# A nanobody against a dehydratase medium subunit

The target was the medium subunit of a dehydratase from Eubacteriales, or possibly one domain of it. The site combined the end of a helix with neighboring strands and loops, presenting hydrophobic side chains, basic residues and exposed backbone.

Target sequence: MKYHKYEKPSIYIYYSSEIKDISTFNHVLFGIEEEGIPYEVREHKESHSFELSYKAAQDSRLAVGIGIHGSGKITLTFNKLKKGENLFVTTLDSGEEILRNLGANAGRLVKGIAFK

Starting nanobody sequence: QLQLQESGPGLVKPSETLSLTCTVSGGSIPGAFYFWGWIRQPPGKGLEWIGHINDVGYTNYNPSLENRVTISVDTSKNQFSLKLSSVTAADTAVYYCARGAISLKDGRIIDTEYRGQGTLVTVSS

Predicted structure:
Amino acid sequence: MKYHKYEKPSIYIYYSSEIKDISTFNHVLFGIEEEGIPYEVREHKESHSFELSYKAAQDSRLAVGIGIHGSGKITLTFNKLKKGENLFVTTLDSGEEILRNLGANAGRLVKGIAFK
Amino acid sequence: QLQLQESGPGLVKPSETLSLTCTVSGGSIPGAFYFWGWIRQPPGKGLEWIGHINDVGYTNYNPSLENRVTISVDTSKNQFSLKLSSVTAADTAVYYCARGAISLKDGRIIDTEYRGQGTLVTVSS
């Protein structure tokens, strides 16, 4: 059933429609996969990364959201934080390890284990 | 007031499975970023974290025990449980159930908010 479409509680990643090549943030996704947590990636109209991550966290059954702005800014939040408050902030050009750690930290937040 | 109470056999034979249940009252298990866990203290030793589970079933286990540990949650009964297989005398300890919550102070992610009174489990023939 690995390919079967089944709605599990998942981390949500909302990226700006201005991003045309979603492979630019693959390492974020690899980090979440490393932690064994399901995720969903959805395109949204261009908004600030903190607005995207806030909405993603509100929509997520796991209450963790990642927002990716067209400028490359990335924010990670969860539903106990106010809009505009972010647990982690980085950019697409920060390098593969930093992007992977951000994704891993989203999964680690769900599991309640120490951040990388 | 949230209360946690451990229950289960106090004596378990070697090679068998230790099984404990934690009953939660004064609050409910459903809720993001609460972590329902088990901790033990062998005689004369410090506290050892066993593992925890969130309300949707994601677990994290102490690597030294992970091959023998199963933690489960039953939201309909407001309970969570520990099974530790293939026990030996080294598994004799006071076992506590606990609820942790997210805390971002001092670099810590989870603070234990509530802990049960503990129950002694002796592994003996």

All structures and effects described here came from computation, not from experiment. Numbering is sequential along each chain and follows no antibody scheme. Each variant was compared with the parent sequence, the best design at that point, and substitutions were carried forward only where stated.

1. Leu104 in the binder's CDR3, which rested against target Phe78 and Leu87, was changed to Val. The substitution was predicted to be neutral. The shorter valine only grazed target Phe78, Lys80 and Leu81, suggesting that leucine's packing contributed little in this setting.

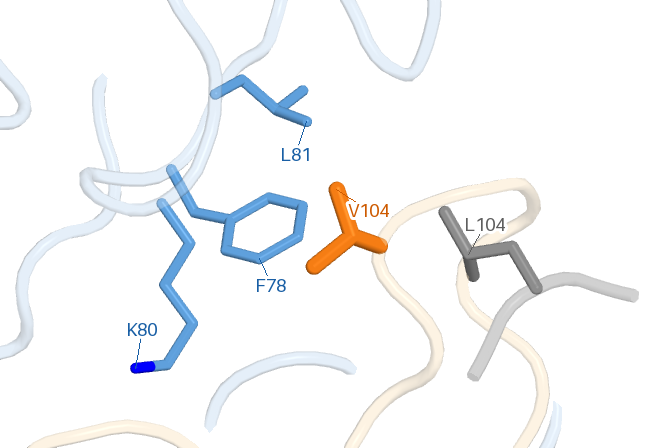
Leu104 to Val near target Phe78, Lys80 and Leu81, with the superimposed old side chain gray, the new one orange and target residues blue. Here and below, any dashes link polar atoms that lie close in one sampled model; the description keeps to bonds found in a majority of the models.

2. Tyr34 to Thr in CDR1, Val56 to Ile in CDR2 and Ile109 to Val in CDR3 were combined. Tyr34 had grazed target Lys80, Val56 had brushed target Pro9 and Leu62, and Ile109 had lain along target Gly112 through Phe115. The result was a predicted loss. Ile56 met target Leu62, but Thr34 made no lasting contact and Val109 kept only target Gly112. Reduced coverage of that loop may have outweighed the added packing.

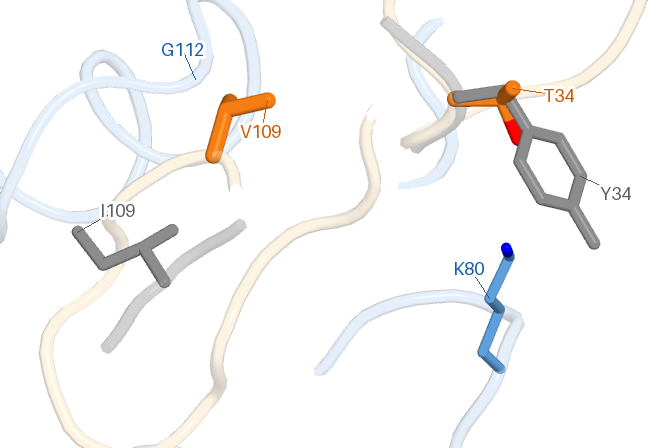
Ile109 to Val and Tyr34 to Thr, with target Lys80 and Gly112.

3. Asp55 to Leu, at a CDR2 position without steady target contact, accompanied Leu104 to Val, which shortened the side chain touching target Phe78 and Leu87. The pair was predicted to be strongly deleterious. The binder could not be placed reliably on the target, so the structural cause remained uncertain.

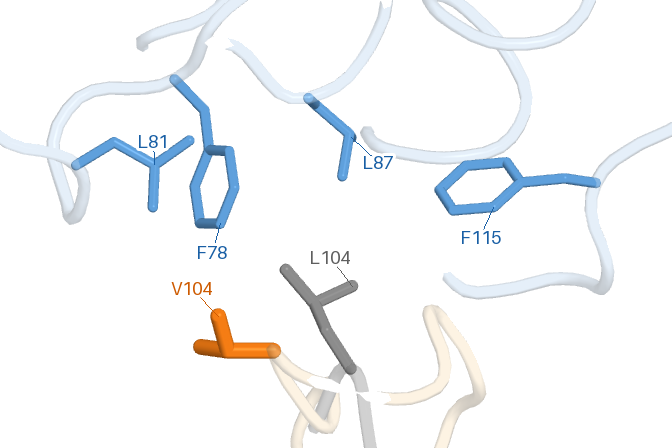
Leu104 to Val, superimposed on the parent's pose beside target Phe78, Leu81, Leu87 and Phe115.

4. Phe33 to Met in CDR1 and Tyr58 to Leu in CDR2 replaced two aromatic rings. Phe33 had contacted target Ala63, Val64, Phe78, Lys80 and Leu109, while Tyr58 had covered target Ile37, Pro38 and Leu62. A predicted loss followed. Met33 reached target Phe78, Leu109 and Val110, but Leu58 only skimmed the surface. Broad rings probably filled these patches better, although the two effects were not separated.

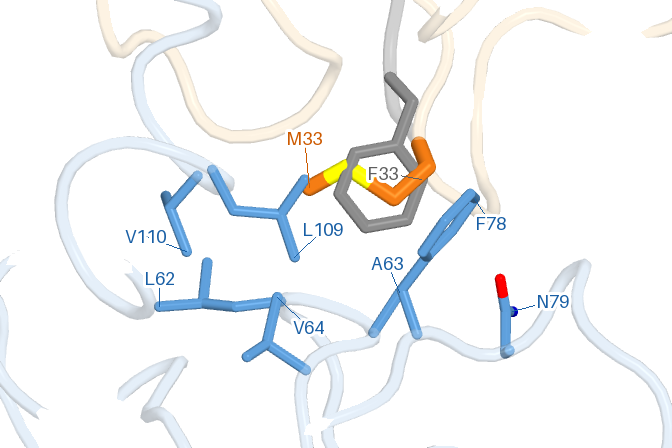
Phe33 to Met among target Ala63, Val64, Phe78, Leu109 and Val110.

5. Phe35 in CDR1, which lay against target Val110, Lys111 and Gly112, was changed to Tyr. This gave a predicted gain, and the variant became the parent sequence. Tyr35 still touched target Lys111 and Gly112 and also hydrogen-bonded to the backbone of target Leu109. Carbonyls at the end of a helix often lack partners, which probably suited the added hydroxyl.

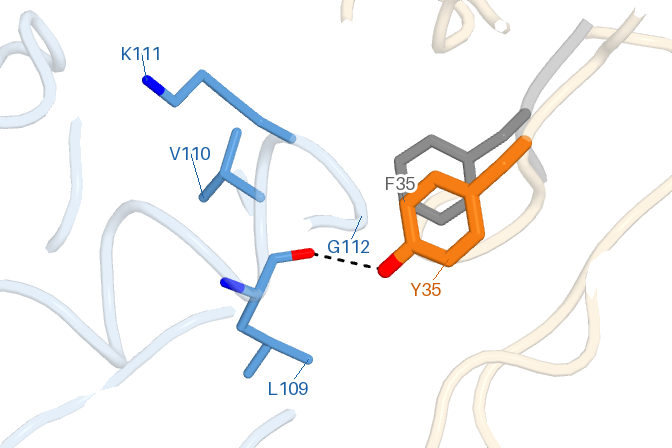
Phe35 to Tyr beside target Leu109, Val110, Lys111 and Gly112.

6. Gly31 to Ser in CDR1 was paired with Leu104 to Val. Gly31 had no stable contact, and Leu104 now lay on target Phe78 and Lys80. The predicted loss was large. Ser31 brushed target Lys80 and Val104 settled on target Leu81, modest changes that did not explain the size of the effect.

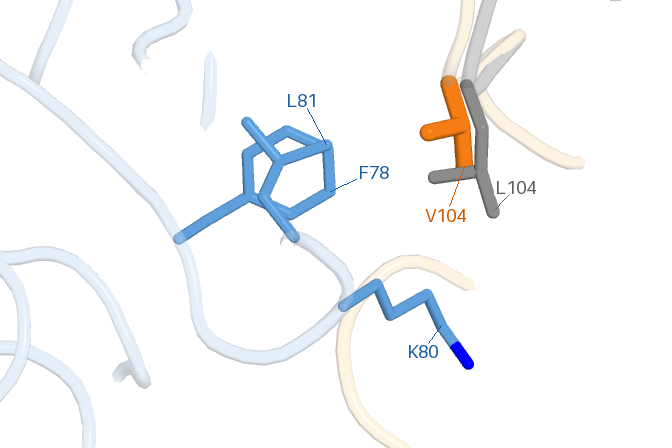
Leu104 to Val with target Phe78, Lys80 and Leu81.

7. Gly31 to Ser was combined with Gly100 to Arg in CDR3. Neither glycine had engaged the target steadily. The variant was predicted to be strongly beneficial, and both substitutions entered the parent sequence. Arg100 hydrogen-bonded to the backbone of target Gly112, while binder Tyr58 gained contact with target Val110 and Lys111. Ser31 found no partner, so arginine, a donor with a long reach, was the likelier contributor, though it was not tested alone.

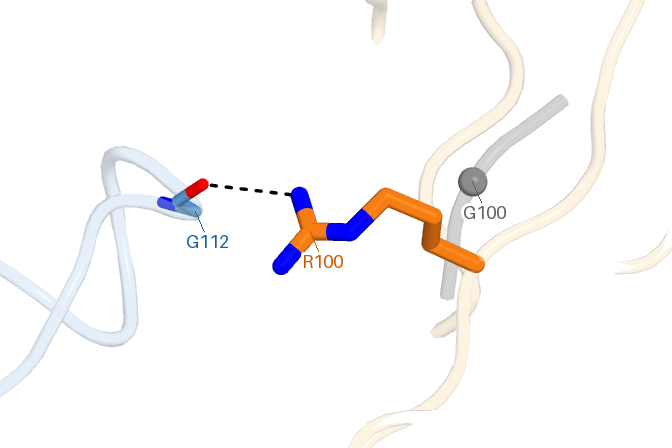
Gly100 to Arg with target Gly112.

8. Tyr35 to Phe and Arg100 to Gly reverted the residues bonded to the backbone of target Leu109 and Gly112, leaving Ser31 in place. A large predicted loss resulted. Both bonds disappeared, the binder shifted, and its Asn60 lost a hydrogen bond to the backbone of target Lys111. The two donors together appeared to hold the binder in position.

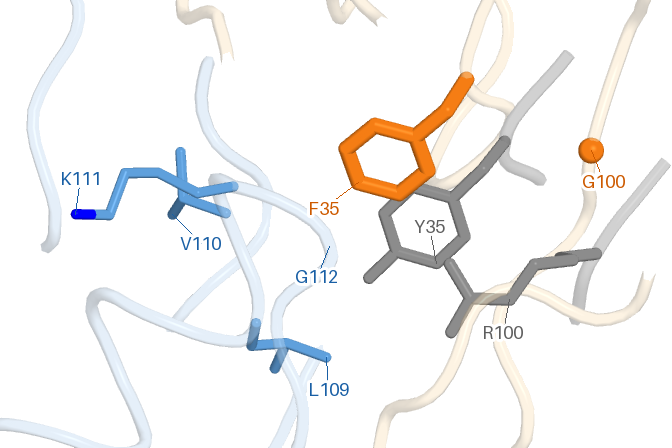
Tyr35 to Phe and Arg100 to Gly beside target Leu109 through Gly112.

9. Asp55, still without a steady target partner, was changed to Leu alone. This was predicted to be strongly deleterious. Leu55 made only glancing contact with target Arg61, while binder Tyr58 and Asn60 lost their hold on target Lys111. The cost may have been indirect, arising from how CDR2 sat in this sequence.

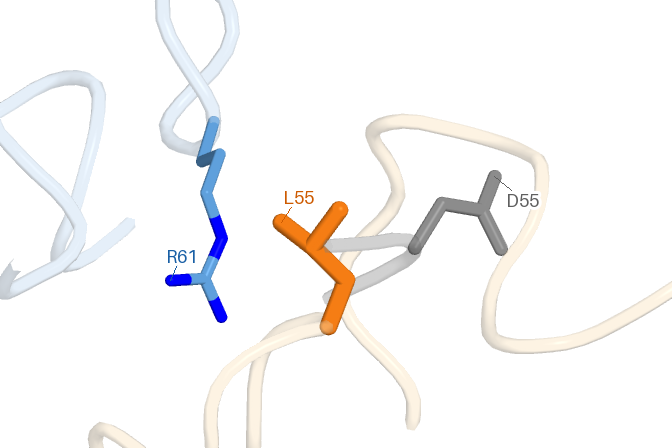
Asp55 to Leu near target Arg61.

10. Tyr34 to Glu and Ile109 to Arg introduced two charges. Tyr34 had grazed target Lys80, and Ile109 now rested on target Leu87, Phe88 and Phe115. The outcome was a large predicted loss. Glu34 formed a salt bridge with target Lys80, and Arg109 bonded to the backbone of target Ile113 but left Leu87 and Phe88. The new polar pairings apparently could not repay the lost hydrophobic packing and the broken bond from binder Asn60 to target Lys111.

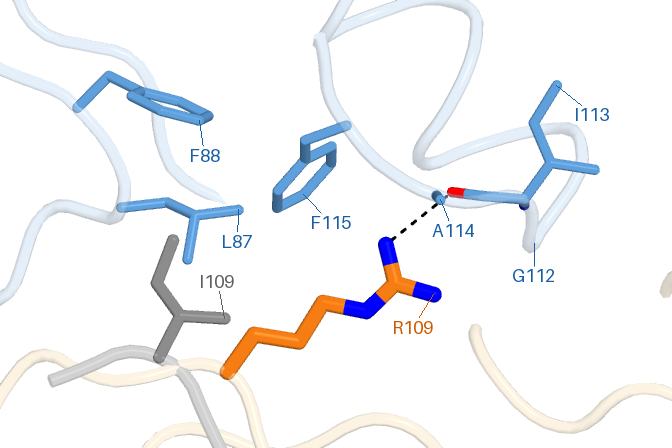
Ile109 to Arg with target Leu87, Phe88 and Gly112 through Phe115.

11. Leu104, now against target Leu81, Glu85 and Leu87, was changed to Arg. The substitution was predicted to be strongly deleterious. Arg104 hydrogen-bonded to the backbone of target Asn86 but kept none of that packing. A position flanked by target leucines probably preferred a nonpolar side chain.

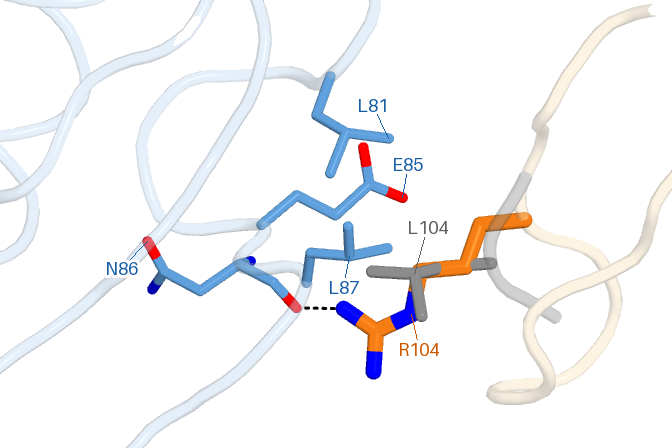
Leu104 to Arg among target Leu81, Glu85, Asn86 and Leu87.

12. Tyr35 to Phe and Arg100 to Gly, at the donors to target Leu109 and Gly112, were joined by Leu104 to Val, at the contact with target Leu81, Glu85 and Leu87. Together they produced a large predicted loss. As in variant 8, the backbone bonds vanished and the binder moved. Val104 barely reached target Lys80 and Leu81 and seemingly offered little compensation.

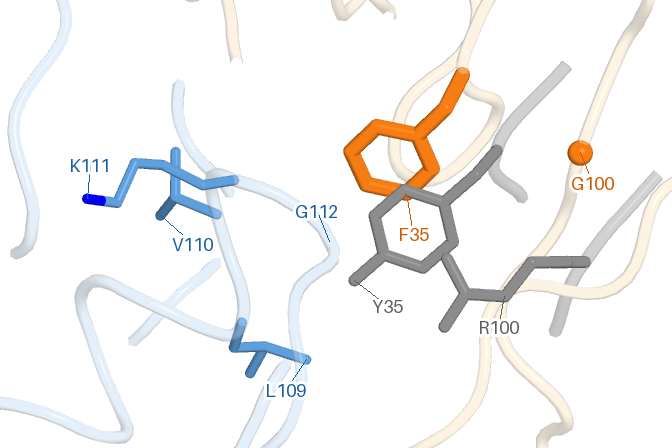
Tyr35 to Phe and Arg100 to Gly with target Leu109, Val110, Lys111 and Gly112.

13. Phe33 to Tyr accompanied Ile109 to Pro. Phe33 had touched target Ala63, Phe78 and Leu109, and Ile109 had covered target Leu87, Phe88 and Phe115. This combination was predicted to be strongly deleterious. Tyr33 lay instead on target Phe78, Asn79 and Lys80, Pro109 missed target Phe88, and CDR2 lost contacts with target Lys111. The hydroxyl may have fitted the hydrophobic patch poorly, or proline may have constrained CDR3.

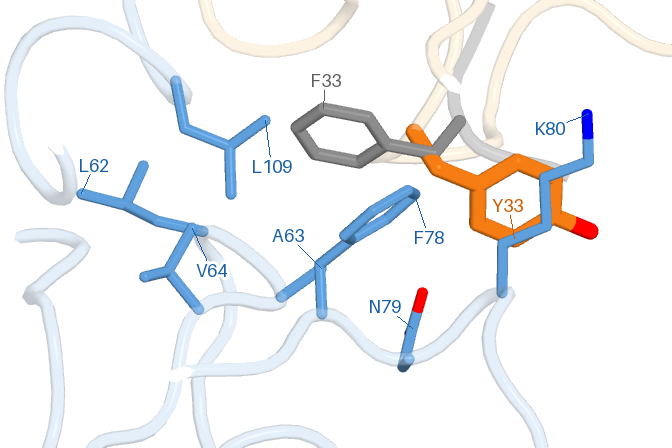
Phe33 to Tyr among target Ala63, Phe78, Asn79, Lys80 and Leu109.

14. Leu104 to Val and Ile109 to Leu altered the contacts with target Leu81, Glu85 and Leu87 and with target Leu87, Phe88 and Phe115, respectively. The predicted loss was large. Val104 retained only target Leu81, and the binder's new Leu109 missed target Phe88. Since both side chains remained hydrophobic, their shape probably mattered.

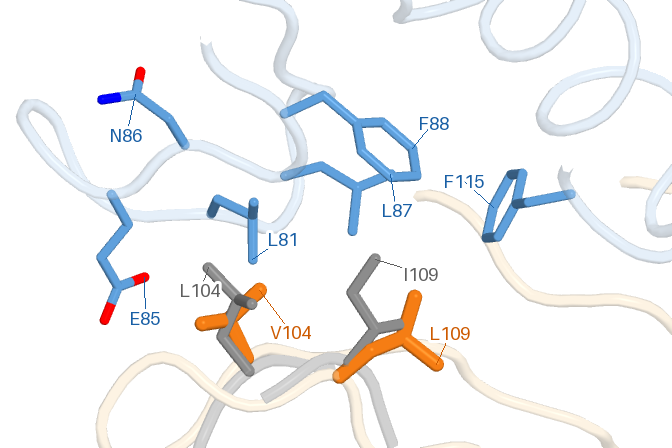
Leu104 to Val and Ile109 to Leu with target Leu81, Leu87, Phe88 and Phe115.

15. Asp55 to Leu and Leu104 to Val were combined with Ile110 to Gln in CDR3. Asp55 and Ile110 had no steady contacts, while Leu104 had touched target Leu81, Glu85 and Leu87. The variant was predicted to be beneficial and became the parent sequence. Leu55 leaned on target Lys80, Val104 met target Leu81 and Leu87, and the CDR2 contacts lost in variant 9 survived. Gln110 found no target partner. The other two substitutions had fared badly together in variant 3, so the surrounding sequence apparently mattered, in a way the contacts did not fully explain.

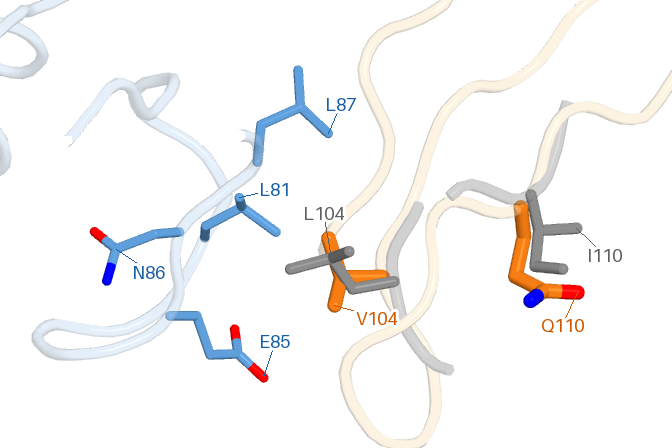
Leu104 to Val and Ile110 to Gln with target Leu81, Glu85, Asn86 and Leu87.

16. His52 to Tyr and Tyr58 to Met were made in CDR2. His52 had bonded to the backbone of target Lys111 and touched Gly112, while Tyr58 had covered target Ile37, Val110 and Lys111. A large predicted loss followed. Tyr52 made no lasting contact, and Met58 lay on target Leu62 and Val110. Tyrosine may have been too long to reproduce histidine's bond, and removal of the ring at position 58 may also have contributed.

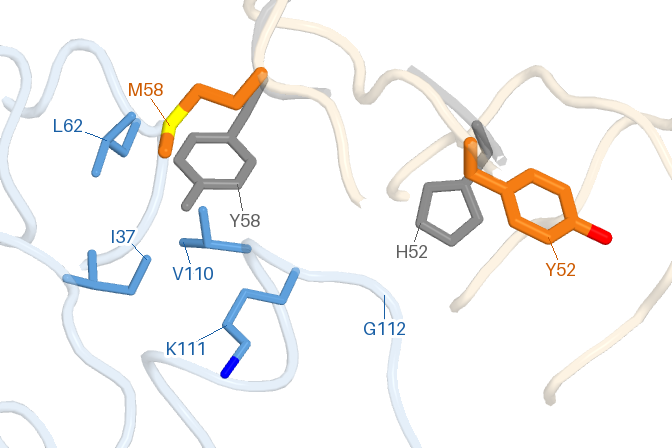
His52 to Tyr and Tyr58 to Met with target Ile37, Leu62, Val110, Lys111 and Gly112.

The best design was variant 15, a large predicted gain over the start, with a confidently modelled interface. It carried Gly31 to Ser, Phe35 to Tyr, Asp55 to Leu, Gly100 to Arg, Leu104 to Val and Ile110 to Gln.

Final sequence: QLQLQESGPGLVKPSETLSLTCTVSGGSIPSAFYYWGWIRQPPGKGLEWIGHINLVGYTNYNPSLENRVTISVDTSKNQFSLKLSSVTAADTAVYYCARRAISVKDGRIQDTEYRGQGTLVTVSS

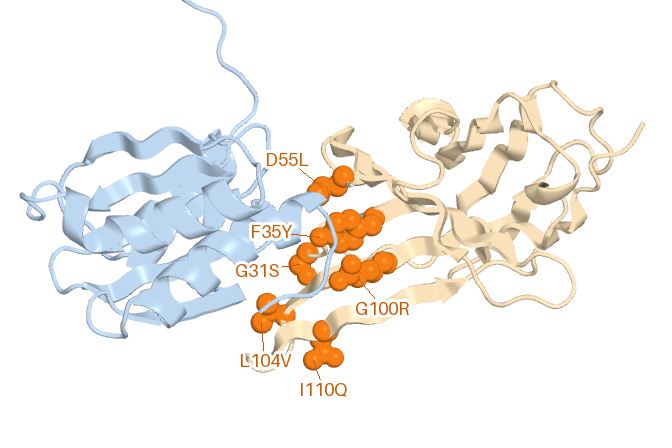
The final complex, with the target pale blue, the binder pale orange and side chains that differ from the start as orange spheres.

Against this target, the predictions favored hydrogen bonds to the backbone at the helix end and adjoining loop. Binder Tyr35 reached target Leu109, Asn54 reached target Val110, His52 and Asn60 reached target Lys111, and Arg100 reached target Gly112. Around this polar center they favored fitted hydrophobic groups on the binder: aromatic Phe33 and Tyr58, branched Ile109 against target Leu87, Phe88 and Phe115, and Leu or, depending on context, Val at position 104.

The predictions disfavored removing the backbone-directed donors or trading CDR3 packing for charge, even when a new bond formed. Leu55 was favored only in combination. Every deleterious variant after Arg100 arrived lost some contact between CDR2 and target Lys111, which marked those contacts as worth preserving even when substitutions were made elsewhere.